The target is a YlxR family protein from the Terrabacteria group, or possibly one domain of it. The site is a largely helical surface mixing acidic, polar and hydrophobic side chains, and the binder is a nanobody.

Target sequence: MRNNKIPMRSCVGCREKKEKKDLLRIVRTPDMEIKIDPKGKAPGRGAYLCKKEECLHKAIKNKNLSRALEMELSDDLIVELNNQVLKHE

Starting nanobody: QLQLVESGGGLVQAGGSLRLSCTASGSTNSMGWFRQGPGKEREFVAYIFIRFGGKYYADSVKGRFTISRDNAKNTLYLQMNSLKSEDTAVYYCAAFLRRGGRWYEVWGKGTRVTVSS

Predicted complex (target, then binder):
Amino acid sequence: MRNNKIPMRSCVGCREKKEKKDLLRIVRTPDMEIKIDPKGKAPGRGAYLCKKEECLHKAIKNKNLSRALEMELSDDLIVELNNQVLKHE
Amino acid sequence: QLQLVESGGGLVQAGGSLRLSCTASGSTNSMGWFRQGPGKEREFVAYIFIRFGGKYYADSVKGRFTISRDNAKNTLYLQMNSLKSEDTAVYYCAAFLRRGGRWYEVWGKGTRVTVSS
């Protein structure tokens, strides 16, 4: 079955719309853990981010990431997220 | 290959101060400090993102430790004030970078900090 709609999401850092496949999903799971969700299938509240450090830092500084996940981000989580962004290009 | 060389560890009395240094042989995306105390797993201490300047600290060290960087010398610093016995650990410098389309994680050999009462 054909899908004529390309799934698009806004990056919480730069706020630009991009194809979902070009973004990294960060999810707060039902267990209240935050993790990277590369396939976009993990249950929970999600936010989308360009696969680059700049967008992660913008999303942290403007508080859009914590707002989208409805959870405060500890400093160690921020460091882990940055390392995961680097791993995904 | 990127190399990291730590220095500045030593014996210090509780309440005292110590400054650690880590010199990188080349450019990195970010650098930070981790530590491993006796019988414990390695834990995050402080971290800096080089291009964006963000600085991050473990809750246990906030207000006492300050991370900084001298860009001209590729040298990362950790100023440790108001030291406690719980800060006794081997302190490791770490850096993360992308080079040639590949991701790299590099660690120094560590520098020992002992805080006595």

All structures and outcomes here come from computation, not from experiment. Residues are numbered sequentially along each chain, not by an antibody scheme. Each design swaps nanobody residues in the current lead, which is initially the starting sequence.

## Positions 47 and 96

What happens when Y47L and F96L come together?

The design scores far below the start. The nanobody's Tyr47 rests on target Val79, and its Phe96 on target Asn83. Leucines may fill these spaces less well than flat rings, but the variant cannot be placed reliably, and neither swap can be blamed alone.

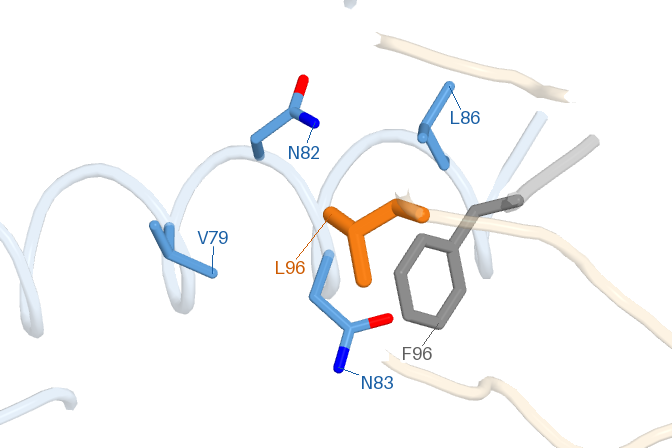
F96L beside target Val79, Asn82, Asn83 and Leu86, with the old side chain gray, the new one orange and target residues blue. The close-ups each come from a single predicted structure, whose polar contacts are dashed; some don't hold up in repeat predictions, and the text doesn't count them.

## Positions 52 and 56

How do F52H and Y56R fare as a pair?

Predicted affinity falls sharply. Binder Phe52 lies against target Glu53, Glu54 and His57, while binder Tyr56 covers target Asp75, Ile78 and Val79. Arginine might seem a natural partner for that aspartate, yet no dependable complex emerges.

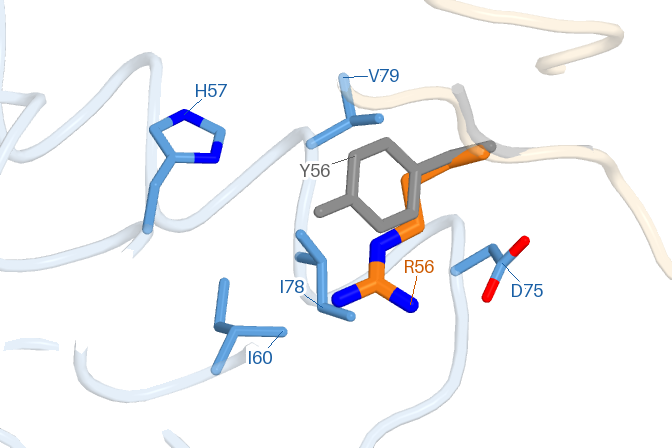
Y56R overlaid on the earlier pose, near target Asp75, Ile78 and Val79.

## Positions 47 and 51

What about Y47L with R51Y?

This design ranks lower than the start. It gives up the ring against target Val79 and the charge that lets binder Arg51 form a salt bridge with target Glu53. Either loss could matter, and the new arrangement is uncertain.

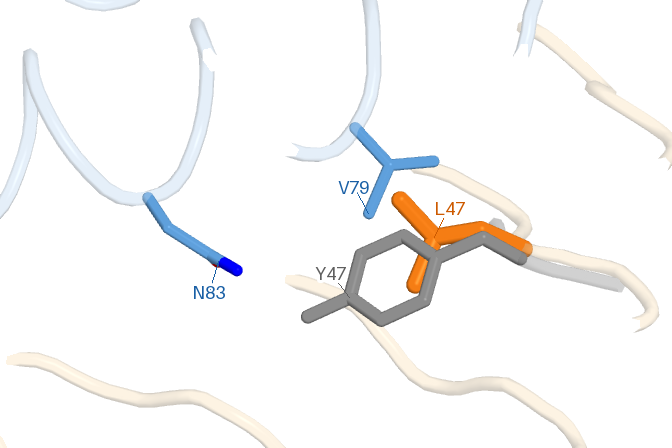
Y47L beside target Val79 and Asn83.

## Position 52

What does F52Y do?

The design scores about level with the start, which remains the current lead. Tyrosine meets target Glu53, Glu54 and His57 just as phenylalanine does. Binder Arg98 gains a hydrogen bond to the backbone of target Glu89, without evident benefit.

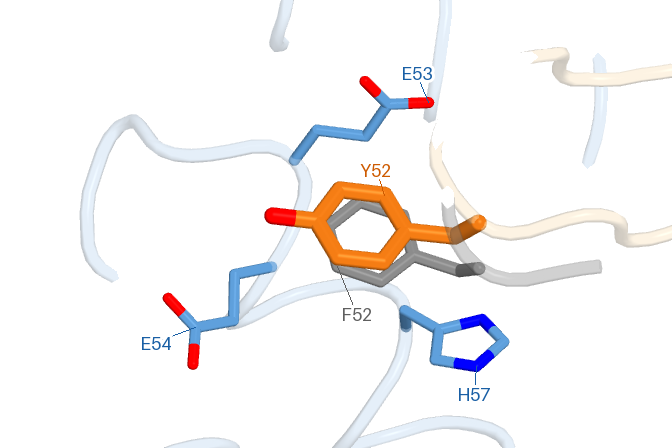
F52Y beside target Glu53, Glu54 and His57.

## Position 56

How does Y56E compare?

The modelled interaction gets much weaker, with no trustworthy placement. Glutamate removes the ring covering target Ile78 and Val79, and its negative charge may also repel target Asp75.

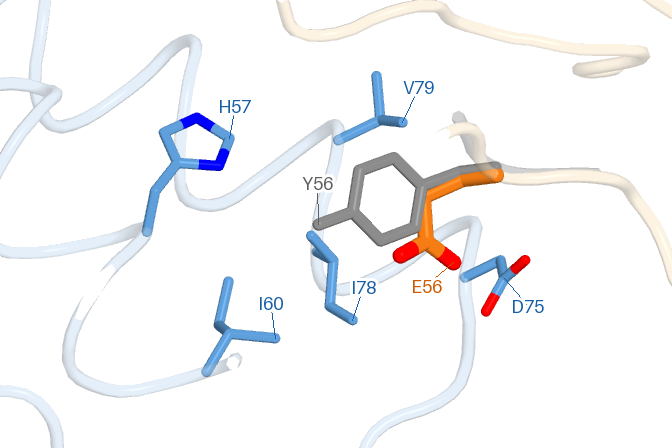
Y56E overlaid on the earlier pose, near target Asp75, Ile78 and Val79.

## Position 96

What follows from F96Y?

Predicted affinity rises, and this design becomes the current lead. The ring still sits on target Asn83, which now also hydrogen-bonds with binder Tyr47 and touches binder Trp103. Binder Arg98 adds a hydrogen bond to the backbone of target Glu89. The gain may therefore come from neighbours settling differently.

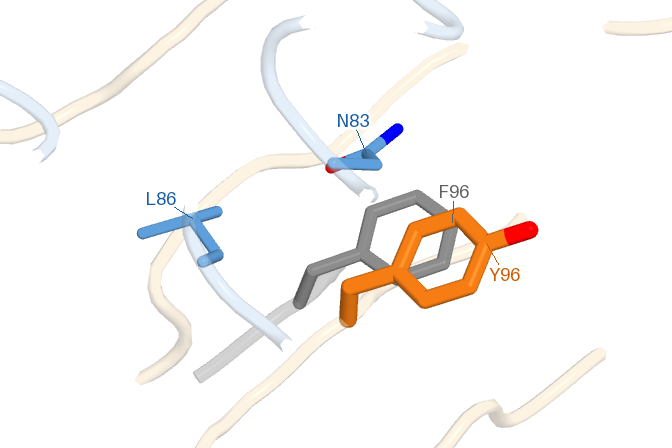
F96Y beside target Asn83 and Leu86.

## Positions 52 and 56

Where do F52Y and Y56W land together?

They score far below the current lead, with no reliable pose. Since F52Y alone is neutral in the starting design, suspicion falls on tryptophan, which may be too bulky for tyrosine's place against target Asp75, Ile78 and Val79.

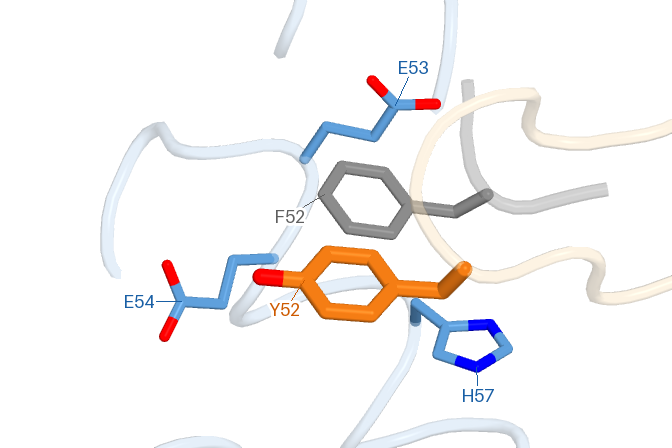
F52Y near target Glu53, Glu54 and His57.

## Positions 29 and 52

What is the effect of N29I with F52H?

The design underperforms badly in silico, and its placement is unclear. In the current lead, binder Asn29 only grazes target Leu86, whereas binder Phe52 lies against target Glu53, Glu54 and His57. The smaller, more polar histidine is a plausible cause, though neither swap is tested alone.

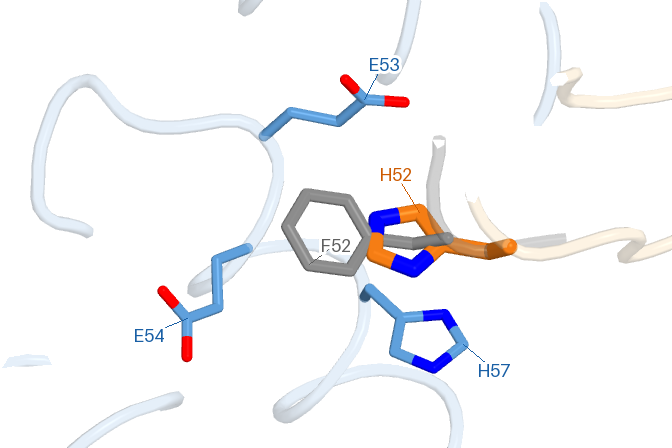
F52H overlaid on the earlier pose, near target Glu53, Glu54 and His57.

## Positions 49 and 96

How does F49V fare alongside Y96F?

The design outperforms the current lead in silico and replaces it. Binder Phe49 presses on target Val79, Asn82 and Asn83, while valine only brushes target Glu53 and Asn82. The restored Phe96 stays on target Asn83. Binder Tyr47 now touches and hydrogen-bonds to target Asn82, and binder Arg51 gains a salt bridge to target Glu54, although binder Ser30 loses its hydrogen bond to target Asn83.

Only F49V now separates this design from the start, so it accounts for the advantage over that sequence. A smaller side chain may let its neighbours approach the helices more closely.

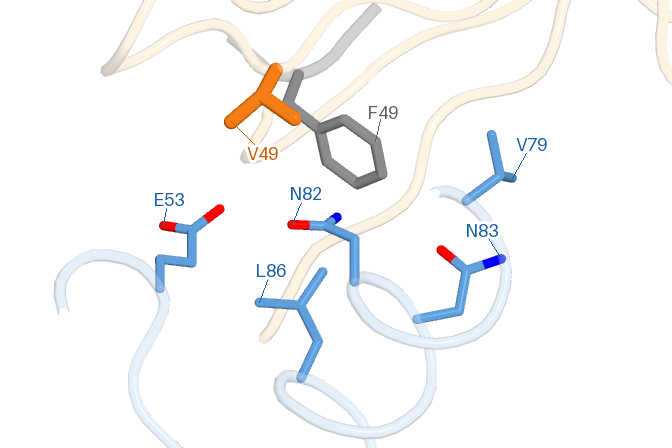
F49V among target Glu53, Val79, Asn82 and Asn83.

## Position 56

What does Y56L bring?

Predicted affinity falls steeply, and no convincing pose remains. In the current lead, binder Tyr56 contacts target Asp75 and Ile78. Leucine is hydrophobic but lacks the ring and hydroxyl, suggesting that hydrophobicity alone is insufficient here.

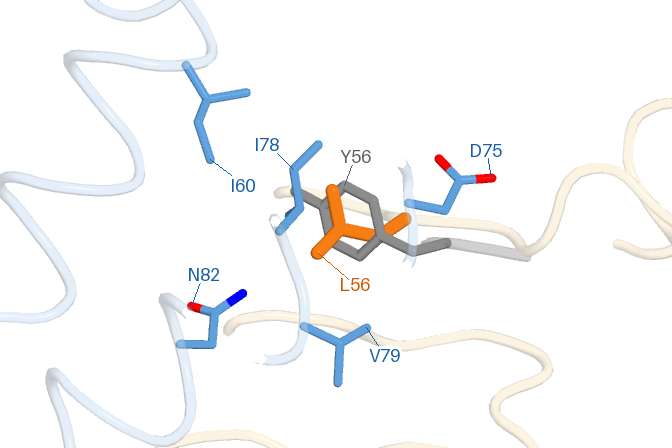
Y56L beside target Ile60, Asp75, Ile78 and Val79.

## Position 52

How does the interface respond to F52Q?

The design ranks far lower and cannot be positioned with confidence. Although target Glu53, Glu54 and His57 are polar, their carbon atoms offer a packing surface that probably suits a flat ring better than flexible glutamine.

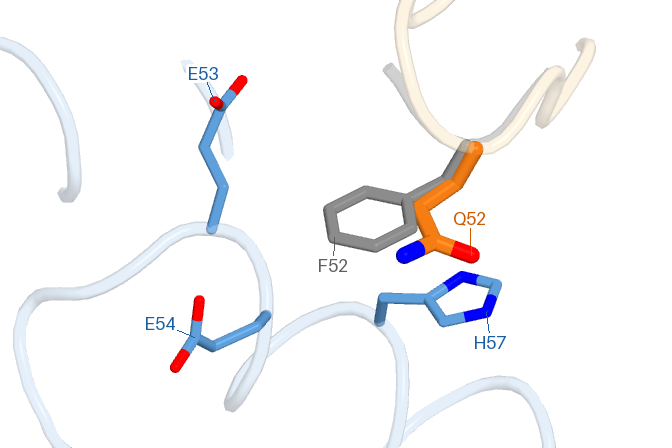
F52Q overlaid on the earlier pose, near target Glu53, Glu54 and His57.

## Position 98

What happens with R98W?

The modelled interaction gets far weaker, leaving the pose unresolved. Binder Arg98 hydrogen-bonds to the backbone of target Leu86, Lys87 and Glu89, where a helix ends. Exposed carbonyls at such an end suit arginine's positive, donor-rich tip, which tryptophan presumably cannot imitate.

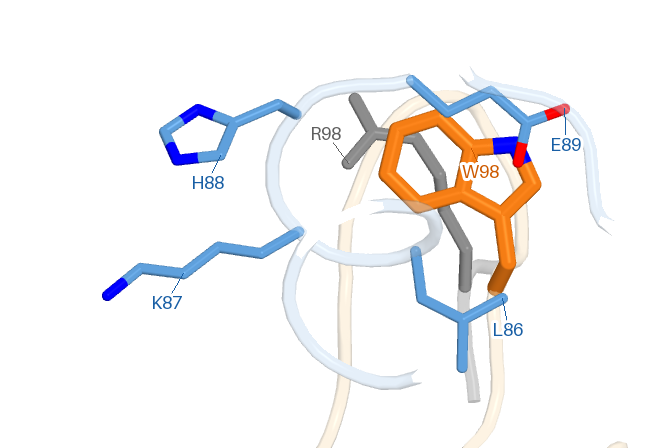
R98W overlaid on the earlier pose, near target Leu86, Lys87, His88 and Glu89.

## Position 56

Where does Y56K rank?

It ranks far lower than the current lead, without a credible pose. Lysine could in principle pair with target Asp75, but that prospect apparently does not make up for losing tyrosine's packing there and on target Ile78.

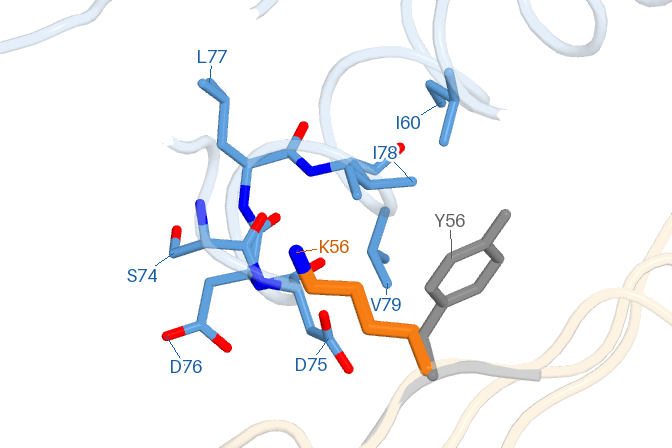
Y56K overlaid on the earlier pose, near target Asp75, Asp76, Ile78 and Val79.

## Position 103

What comes of W103Y?

The design scores above the current lead and takes its place. Tyrosine lies against target Leu86 and Lys87, as tryptophan does. The smaller ring may fit more comfortably, but the contacts do not explain the gain.

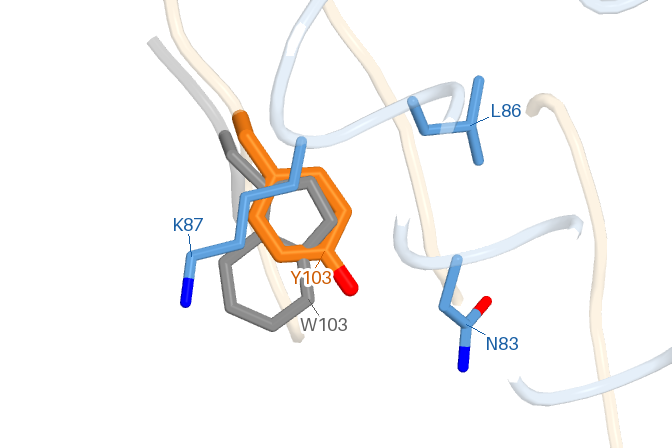
W103Y beside target Asn83, Leu86 and Lys87.

## Position 96

How does F96T perform?

It underperforms heavily in silico, with no settled placement. Both phenylalanine and tyrosine reach target Asn83 from this position, and the short, branched threonine probably cannot cover the same surface.

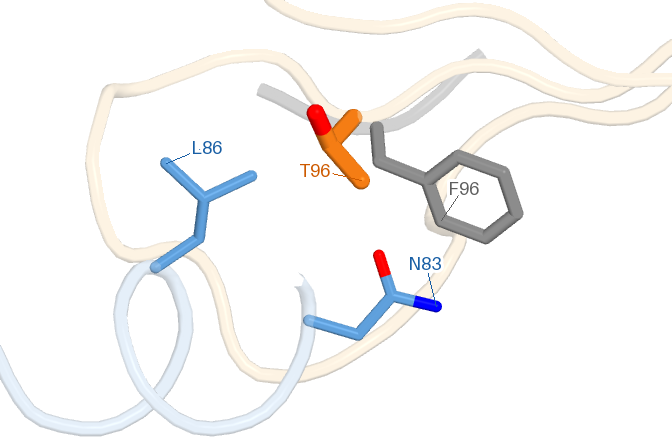
F96T overlaid on the earlier pose, near target Asn83 and Leu86.

## Position 52

What does F52Y do in a nanobody carrying Val49 and Tyr103?

Predicted affinity is essentially unchanged, so the swap is not kept. Either ring contacts target Glu53, Glu54 and His57, and the hydroxyl again seems merely tolerated.

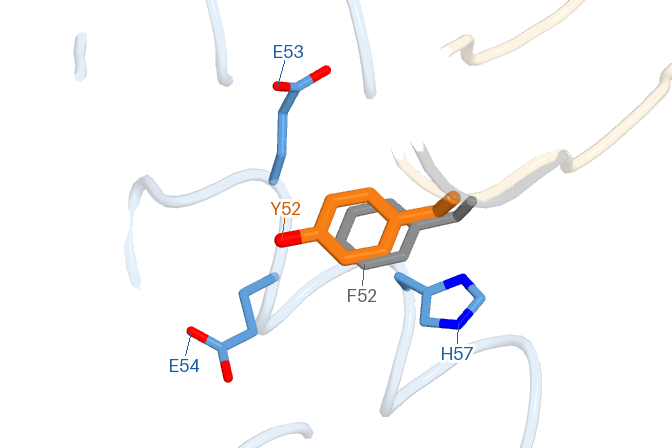
F52Y next to target Glu53, Glu54 and His57.

## Positions 56 and 96

What results from combining Y56H and F96N?

The design scores far below the current lead, and its pose is uncertain. Smaller polar groups replace binder Tyr56, on target Asp75, Ile78 and Val79, and binder Phe96, on target Asn83. Lost packing at either position could be responsible.

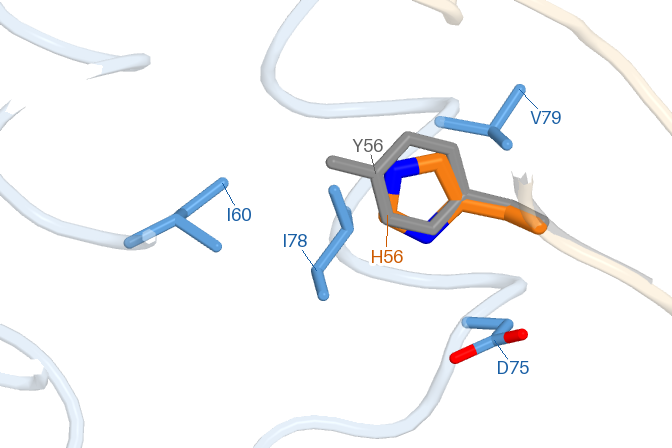
Y56H overlaid on the earlier pose, near target Asp75, Ile78 and Val79.

## What does this target want from a binder?

The best design overall carries F49V and W103Y, and it ranks far higher than the start, with a confidently predicted interface.

Final nanobody: QLQLVESGGGLVQAGGSLRLSCTASGSTNSMGWFRQGPGKEREFVAYIVIRFGGKYYADSVKGRFTISRDNAKNTLYLQMNSLKSEDTAVYYCAAFLRRGGRYYEVWGKGTRVTVSS

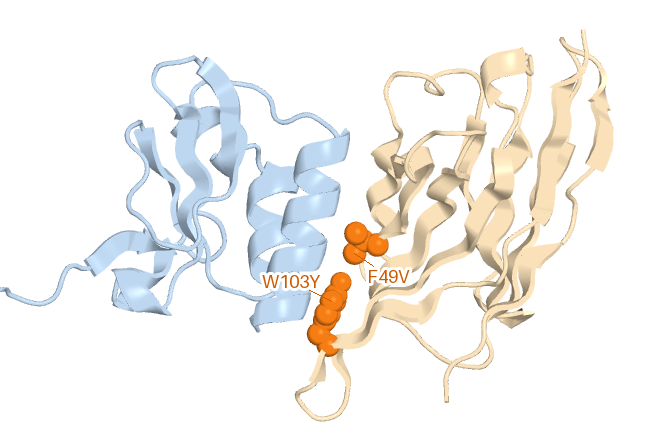
The final complex, with the target pale blue, the binder pale orange and side chains that differ from the start as orange spheres.

The predictions favor aromatic rings laid along the target's helices. Binder Tyr56 covers target Asp75, Ile78 and Val79, and every design replacing it scores far lower. Binder position 52 takes phenylalanine or tyrosine against target Glu53, Glu54 and His57, as does position 96 against target Asn83. Binder Tyr47 hydrogen-bonds to target Asn82 and Asn83, though it is never swapped alone. Bigger is not always favored: valine is preferred to phenylalanine at binder position 49, and tyrosine to tryptophan at 103.

Around these rings, the models favor binder Arg98 against the backbone at the target's helix end. Target Asp75 is also held by binder Phe44, the Tyr57 backbone and a salt bridge from Lys62, none of them varied here. The predictions argue against charged, aliphatic or oversized residues at binder position 56, smaller polar ones at 52 and 96, and tryptophan at 98.